# Mutating a nanobody against ribonuclease VapC

The surface of ribonuclease VapC covered by the nanobody in this study combined helices, stretches of strand and a connecting loop, with hydrophobic, polar and charged side chains close together. The protein came from a Trueperaceae bacterium, and the sequence may represent one domain of it.

Target sequence: MNAVVDTNVLIDYLQGRDEAARELERYRVVEVSAVSAAELWAGATTEKRENVVESLLATCVVVPVDDVVAREAGWLRRTRRVRLPDAIVWATARVRGYLLVTRDEGFPADAPEVRHPYRLEP

Starting nanobody: EVKLVESGGGLVQPGGSLRLSCAASGSDISDLTAGWYRQTPGKQRDLVADIGINGRTKYGDSVKGRFTISRDNTKNTVYLQMNSLKPEDTAVYYCYGRRLLLSAYWGQGTQVTVSS

All structures and binding effects described here were computed, and none was measured. Residues are numbered sequentially along each chain, without an antibody numbering scheme. Each round mutated the binder, beginning from the best design so far. The model could not place the starting nanobody reliably on the target.

## Round 1: L101->I

L101, in CDR3, had no assignable contacts when it was replaced by its isomer isoleucine. The variant was less likely to bind, by the model, and was dropped. Its placement was also uncertain, leaving no structural explanation.

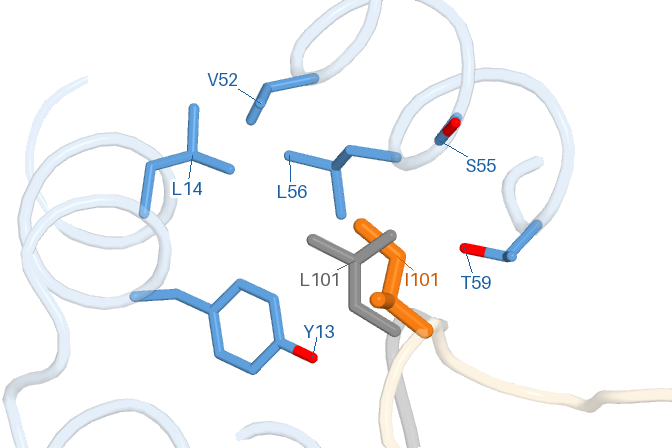
L101->I near target Y13, S55 and L56, with the old side chain gray, the new one orange and target residues blue. Each close-up shows one of several predicted models, with close polar atoms joined by dashes; a bond that most other predictions lack is treated as absent in the text.

## Round 2: R98->K and L101->Y

Two CDR3 residues, neither with known partners, changed together: R98 to another basic residue and L101 to an aromatic one. The pair was predicted to diminish binding. No reliable complex emerged to show which mutation was responsible.

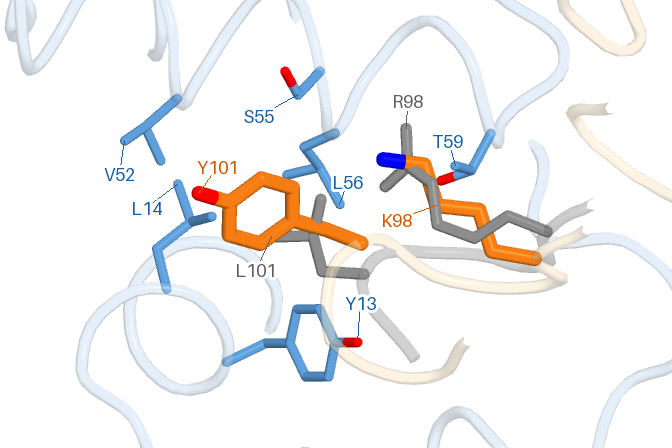
R98->K and L101->Y near target Y13, S55, L56 and T59.

## Round 3: T33->Q and R99->M

Glutamine lengthened polar T33 in CDR1, while methionine removed the charge of R99 in CDR3. Neither original residue had defined contacts. By the model, binding became less likely. The variant still lacked a settled position, and the starting design was retained.

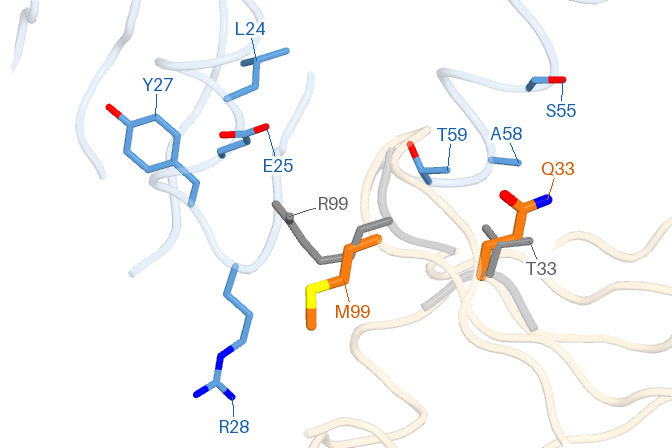
T33->Q and R99->M near target E25, R28, A58 and T59.

## Round 4: G52->Y

Tyrosine put a large ring on G52, a CDR2 residue with no established partner. This was predicted to diminish binding. With neither design reliably placed, the cause remained unclear.

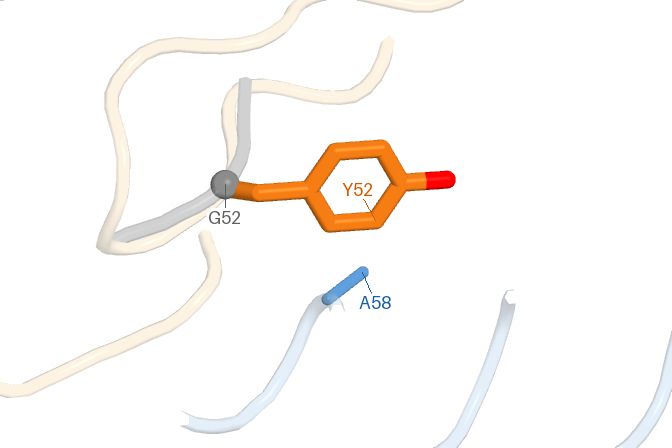
G52->Y near target A58.

## Round 5: T33->L

T33 in CDR1, still without defined contacts, became the larger, nonpolar leucine. The model found this design far more likely to bind, and it became the best design so far. The nanobody now had a credible position, with L33 resting against target A58 and T59. Leucine probably suited the methyl groups on this helical surface, covering them without burying a polar group of its own.

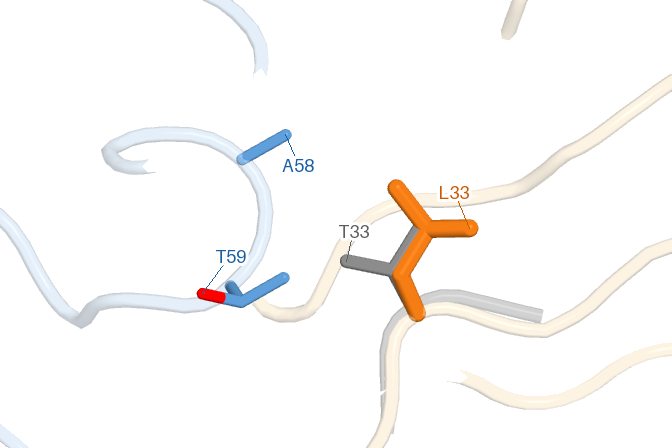
T33->L beside target A58 and T59.

## Round 6: L101->D and L102->G

In CDR3, L101 lay against target Y13, S55 and L56 and hydrogen-bonded to Y13 through its backbone, while L102 only grazed Y13. They became aspartate and glycine. Together, the mutations were predicted to diminish binding greatly, and the model could no longer place the nanobody. A charge in a largely nonpolar site may have been costly, as may glycine's flexibility, but the two were not separated.

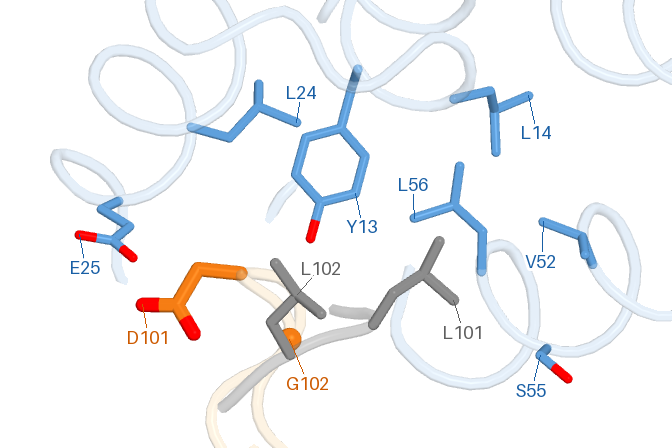
L101->D and L102->G, laid onto the earlier design's pose near target Y13, S55 and L56.

## Round 7: L101->T

Threonine alone replaced L101, the partner of target Y13, S55 and L56. The variant was much less likely to bind, by the model. T101 lay against target E25 instead, while binder L100 gained contact with target L56 and lost its backbone hydrogen bond to T59. The small polar residue apparently could not hold the loop where leucine had.

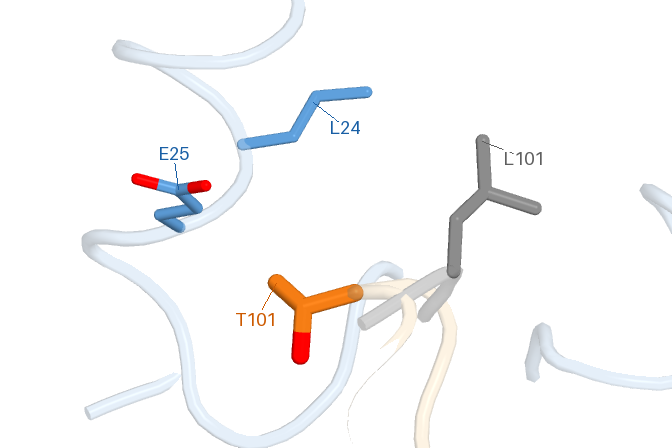
L101->T near target L24 and E25, with the old binder laid onto the new pose.

## Round 8: I53->L

I53 in CDR2 touched target T59 and shared a backbone-to-backbone hydrogen bond with A58. Changing it to leucine was predicted to boost binding, and the mutation was carried forward with L33. L53 kept both interactions and also reached target C60 and V61, while binder N54 gained a hydrogen bond to the backbone of target V62. Branching farther from the backbone probably let the side chain fit better along this strand.

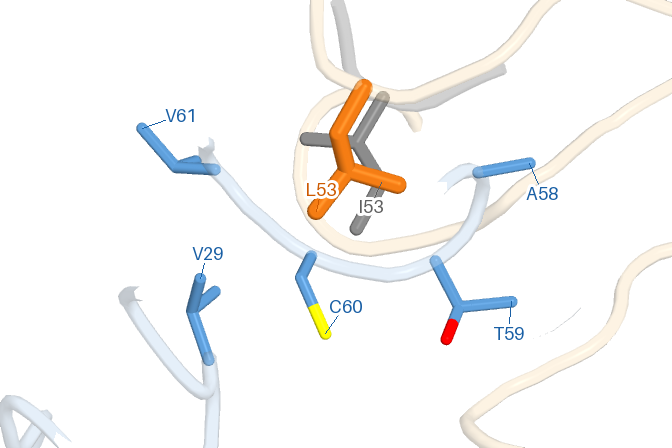
I53->L beside target A58, T59, C60 and V61.

## Round 9: L33->D and L100->N

L33 covered target A58 and T59. L100, in CDR3, nestled among target Y13, L24 and V30, with its backbone hydrogen-bonded to T59. Aspartate and asparagine took their respective places. Binding became far less likely, by the model, and no dependable complex remained. Polar groups probably suited these hydrophobic contacts poorly, although their separate costs were unknown.

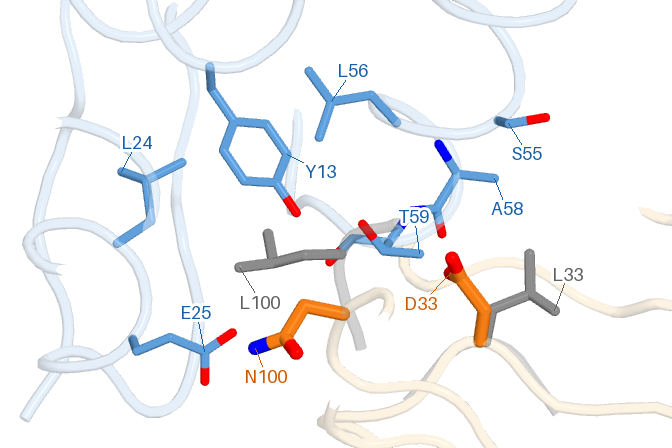
L33->D and L100->N, laid onto the earlier design's pose near target Y13, L24, A58 and T59.

## Round 10: D31->S

D31 in CDR1 touched target R28 and V29 and formed a salt bridge with R28. Substituting serine left predicted binding essentially unchanged, and D31 was retained. S31 touched only R28, while binder R99 gained a hydrogen bond to the backbone of target L24. Either the salt bridge contributed little or the new bond offset its loss.

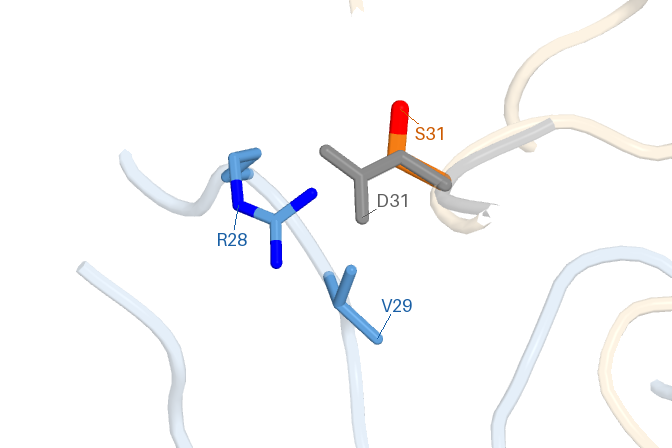
D31->S beside target R28 and V29.

## Round 11: L33->V and R98->G

Valine shortened L33, the partner of target A58 and T59. Glycine removed the side chain of R98, which lay against target T59 and hydrogen-bonded to the backbone of S55. The combination was predicted to diminish binding sharply. V33 kept leucine's partners, but G98 made no consistent contact, and binder L100 lost both its contact with target V30 and its bond to T59. This pointed toward the missing arginine, without excluding a cost from valine.

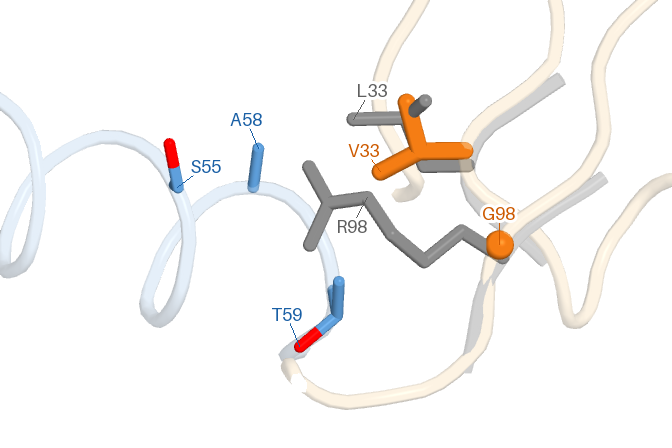
L33->V and R98->G beside target S55, A58 and T59.

## Round 12: R98->D

R98 alone was mutated, putting a short acidic residue in place of the one that reached target S55 and T59. The model judged the variant far less likely to bind. D98 merely brushed T59, and CDR3 rearranged: binder L100 and L102 took over contact with target Y13 from L101, and L100 lost its bond to T59. Aspartate cannot donate a hydrogen bond to a backbone carbonyl as arginine can, so the loop probably lost an anchor.

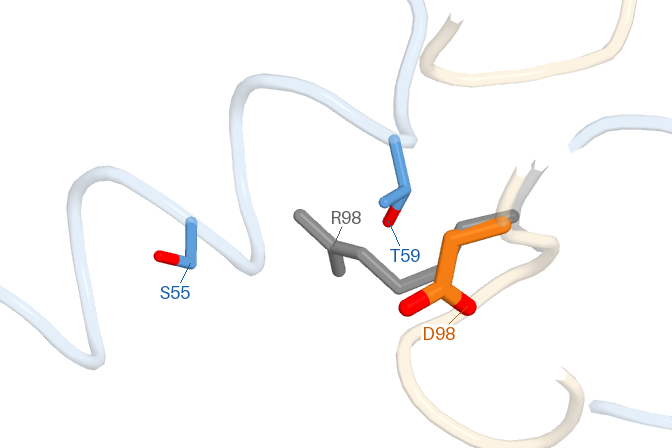
R98->D beside target S55 and T59.

## Round 13: L100->Q

Glutamine replaced L100, which contacted target Y13, L24 and V30 and bonded to T59 through its backbone. A large drop in binding was predicted. Q100 still touched Y13 and L24 but lost V30 and the T59 bond, and binder R99 lost its hydrogen bond to the backbone of target Y27. An amide was probably a poor match for this hydrophobic pocket.

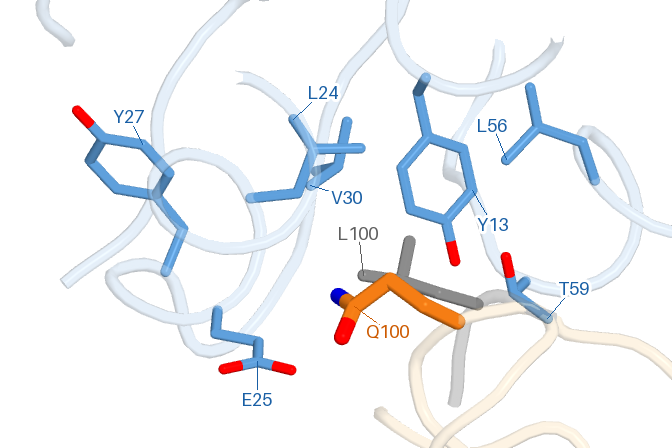
L100->Q among target Y13, L24, V30 and T59.

## Round 14: L100->G

Glycine stripped L100 of the side chain that met target Y13, L24 and V30. By the model, this design was much less likely to bind, and its position became uncertain. An empty pocket and a looser loop could both have contributed.

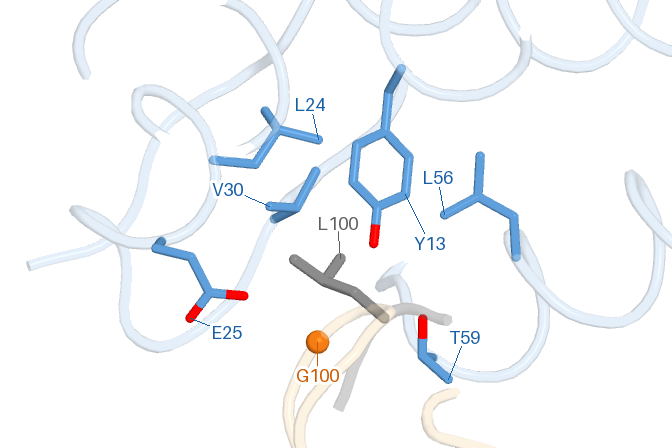
L100->G, laid onto the earlier design's pose near target Y13, L24 and V30.

## Round 15: L100->W

Tryptophan brought a larger hydrophobic group to L100's site among target Y13, L24 and V30. It was predicted to diminish binding greatly. W100 touched L24, V30 and L56 and hydrogen-bonded to the L24 backbone, but lost Y13 and T59. Binder N54, R98 and R99 also lost their bonds to the target backbone at V62, S55 and Y27, respectively. The ring seemed too bulky to fit without displacing the surrounding interface.

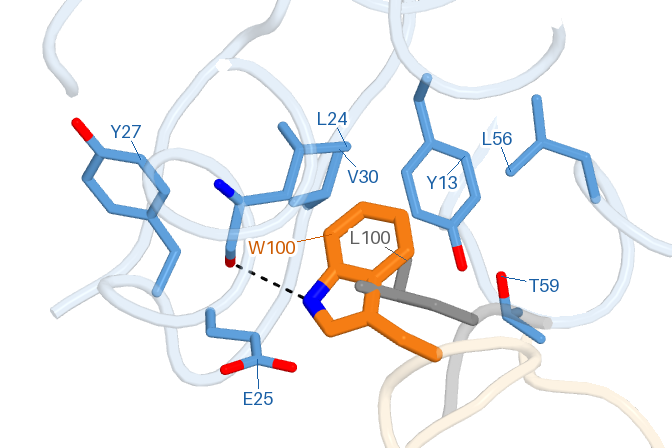
L100->W among target Y13, L24, V30 and L56.

## Round 16: L53->S and L100->M

Serine replaced L53, which lay along target T59, C60 and V61 and bonded to the A58 backbone. Flexible methionine replaced L100 in the pocket of target Y13, L24 and V30. The resulting nanobody was far less likely to bind, by the model, and could not be placed reliably. Serine probably sacrificed hydrophobic contact, and whether methionine alone would be tolerated remained unknown.

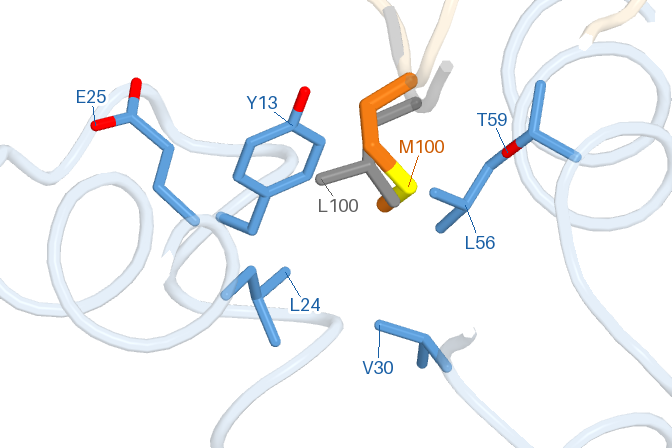
L100->M among target Y13, L24, V30 and T59.

## Round 17: L53->W and N54->F

Aromatic residues replaced L53, the partner of target A58 through V61, and N54, which hydrogen-bonded to the backbone of target V62. The model predicted greatly diminished binding and found no trustworthy arrangement. Adjacent rings may have crowded the strand, and phenylalanine could not reproduce asparagine's side-chain bonding.

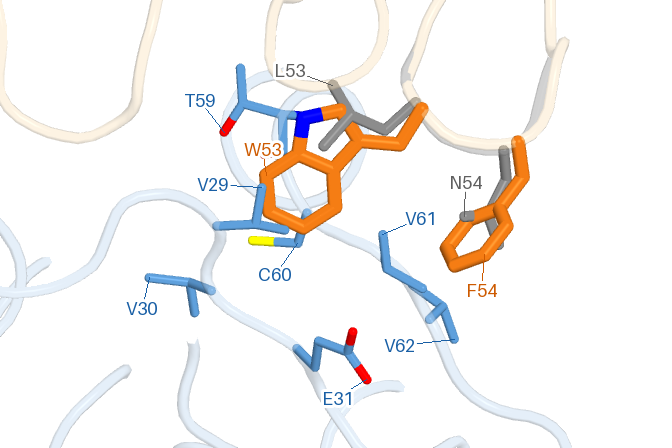
L53->W and N54->F, laid onto the earlier design's pose near target T59, C60, V61 and V62.

## Round 18: G52->A and S103->T

Each mutation added a methyl group, one to G52 in CDR2, which skimmed target A58, and the other to S103 in CDR3, which only just reached target E25. The pair was predicted to boost binding, and both were kept. A52 settled against A58, T103 hydrogen-bonded to E25, and binder R99 gained a bond to the backbone of target L24. Binder L53 lost contact with target V61, and N54 lost its bond to V62. Alanine may have filled a small gap and threonine may have positioned its hydroxyl better, but neither could be credited alone.

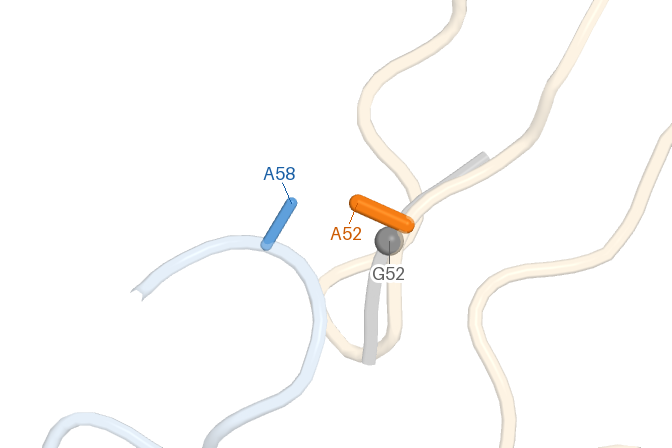
G52->A beside target A58.

## The final design

The best design overall carried T33->L, G52->A, I53->L and S103->T. It had a confidently modelled interface and was far more likely to bind, by the model, than the starting nanobody.

Final sequence: EVKLVESGGGLVQPGGSLRLSCAASGSDISDLLAGWYRQTPGKQRDLVADIALNGRTKYGDSVKGRFTISRDNTKNTVYLQMNSLKPEDTAVYYCYGRRLLLTAYWGQGTQVTVSS

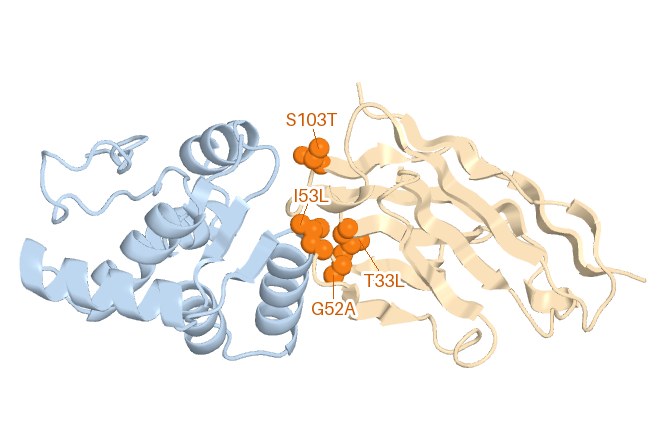
The whole final complex, with the target pale blue, the binder pale orange and side chains that differ from the start as orange spheres.

## What this target wants from a binder

The predictions favored medium-sized hydrophobic side chains at the core: binder L33 on target A58, L53 along T59 and C60, L100 among Y13, L24 and V30, and L101 against Y13, S55 and L56. At binder position 100, the polar, smaller and bulkier replacements tested singly all fared much worse than leucine.

They also favored arginine at binder position 98, bonded to the target's S55 backbone. In the final model, binder R99 bonded to the backbone of target L24, Y27 and R28 and formed a salt bridge with E25, while binder R56 paired with target E54, although neither arginine was tested alone. Small A52 and hydroxyl-bearing T103 were favored as a pair, whereas the salt bridge from binder D31 to target R28 appeared dispensable.

The predictions argued against polar substitutes for the core leucines, an acid at binder position 98, and large rings at positions 52 and 100 or at 53 and 54 together. They favored side chains that filled the hydrophobic sites while leaving the nearby backbone hydrogen bonds intact.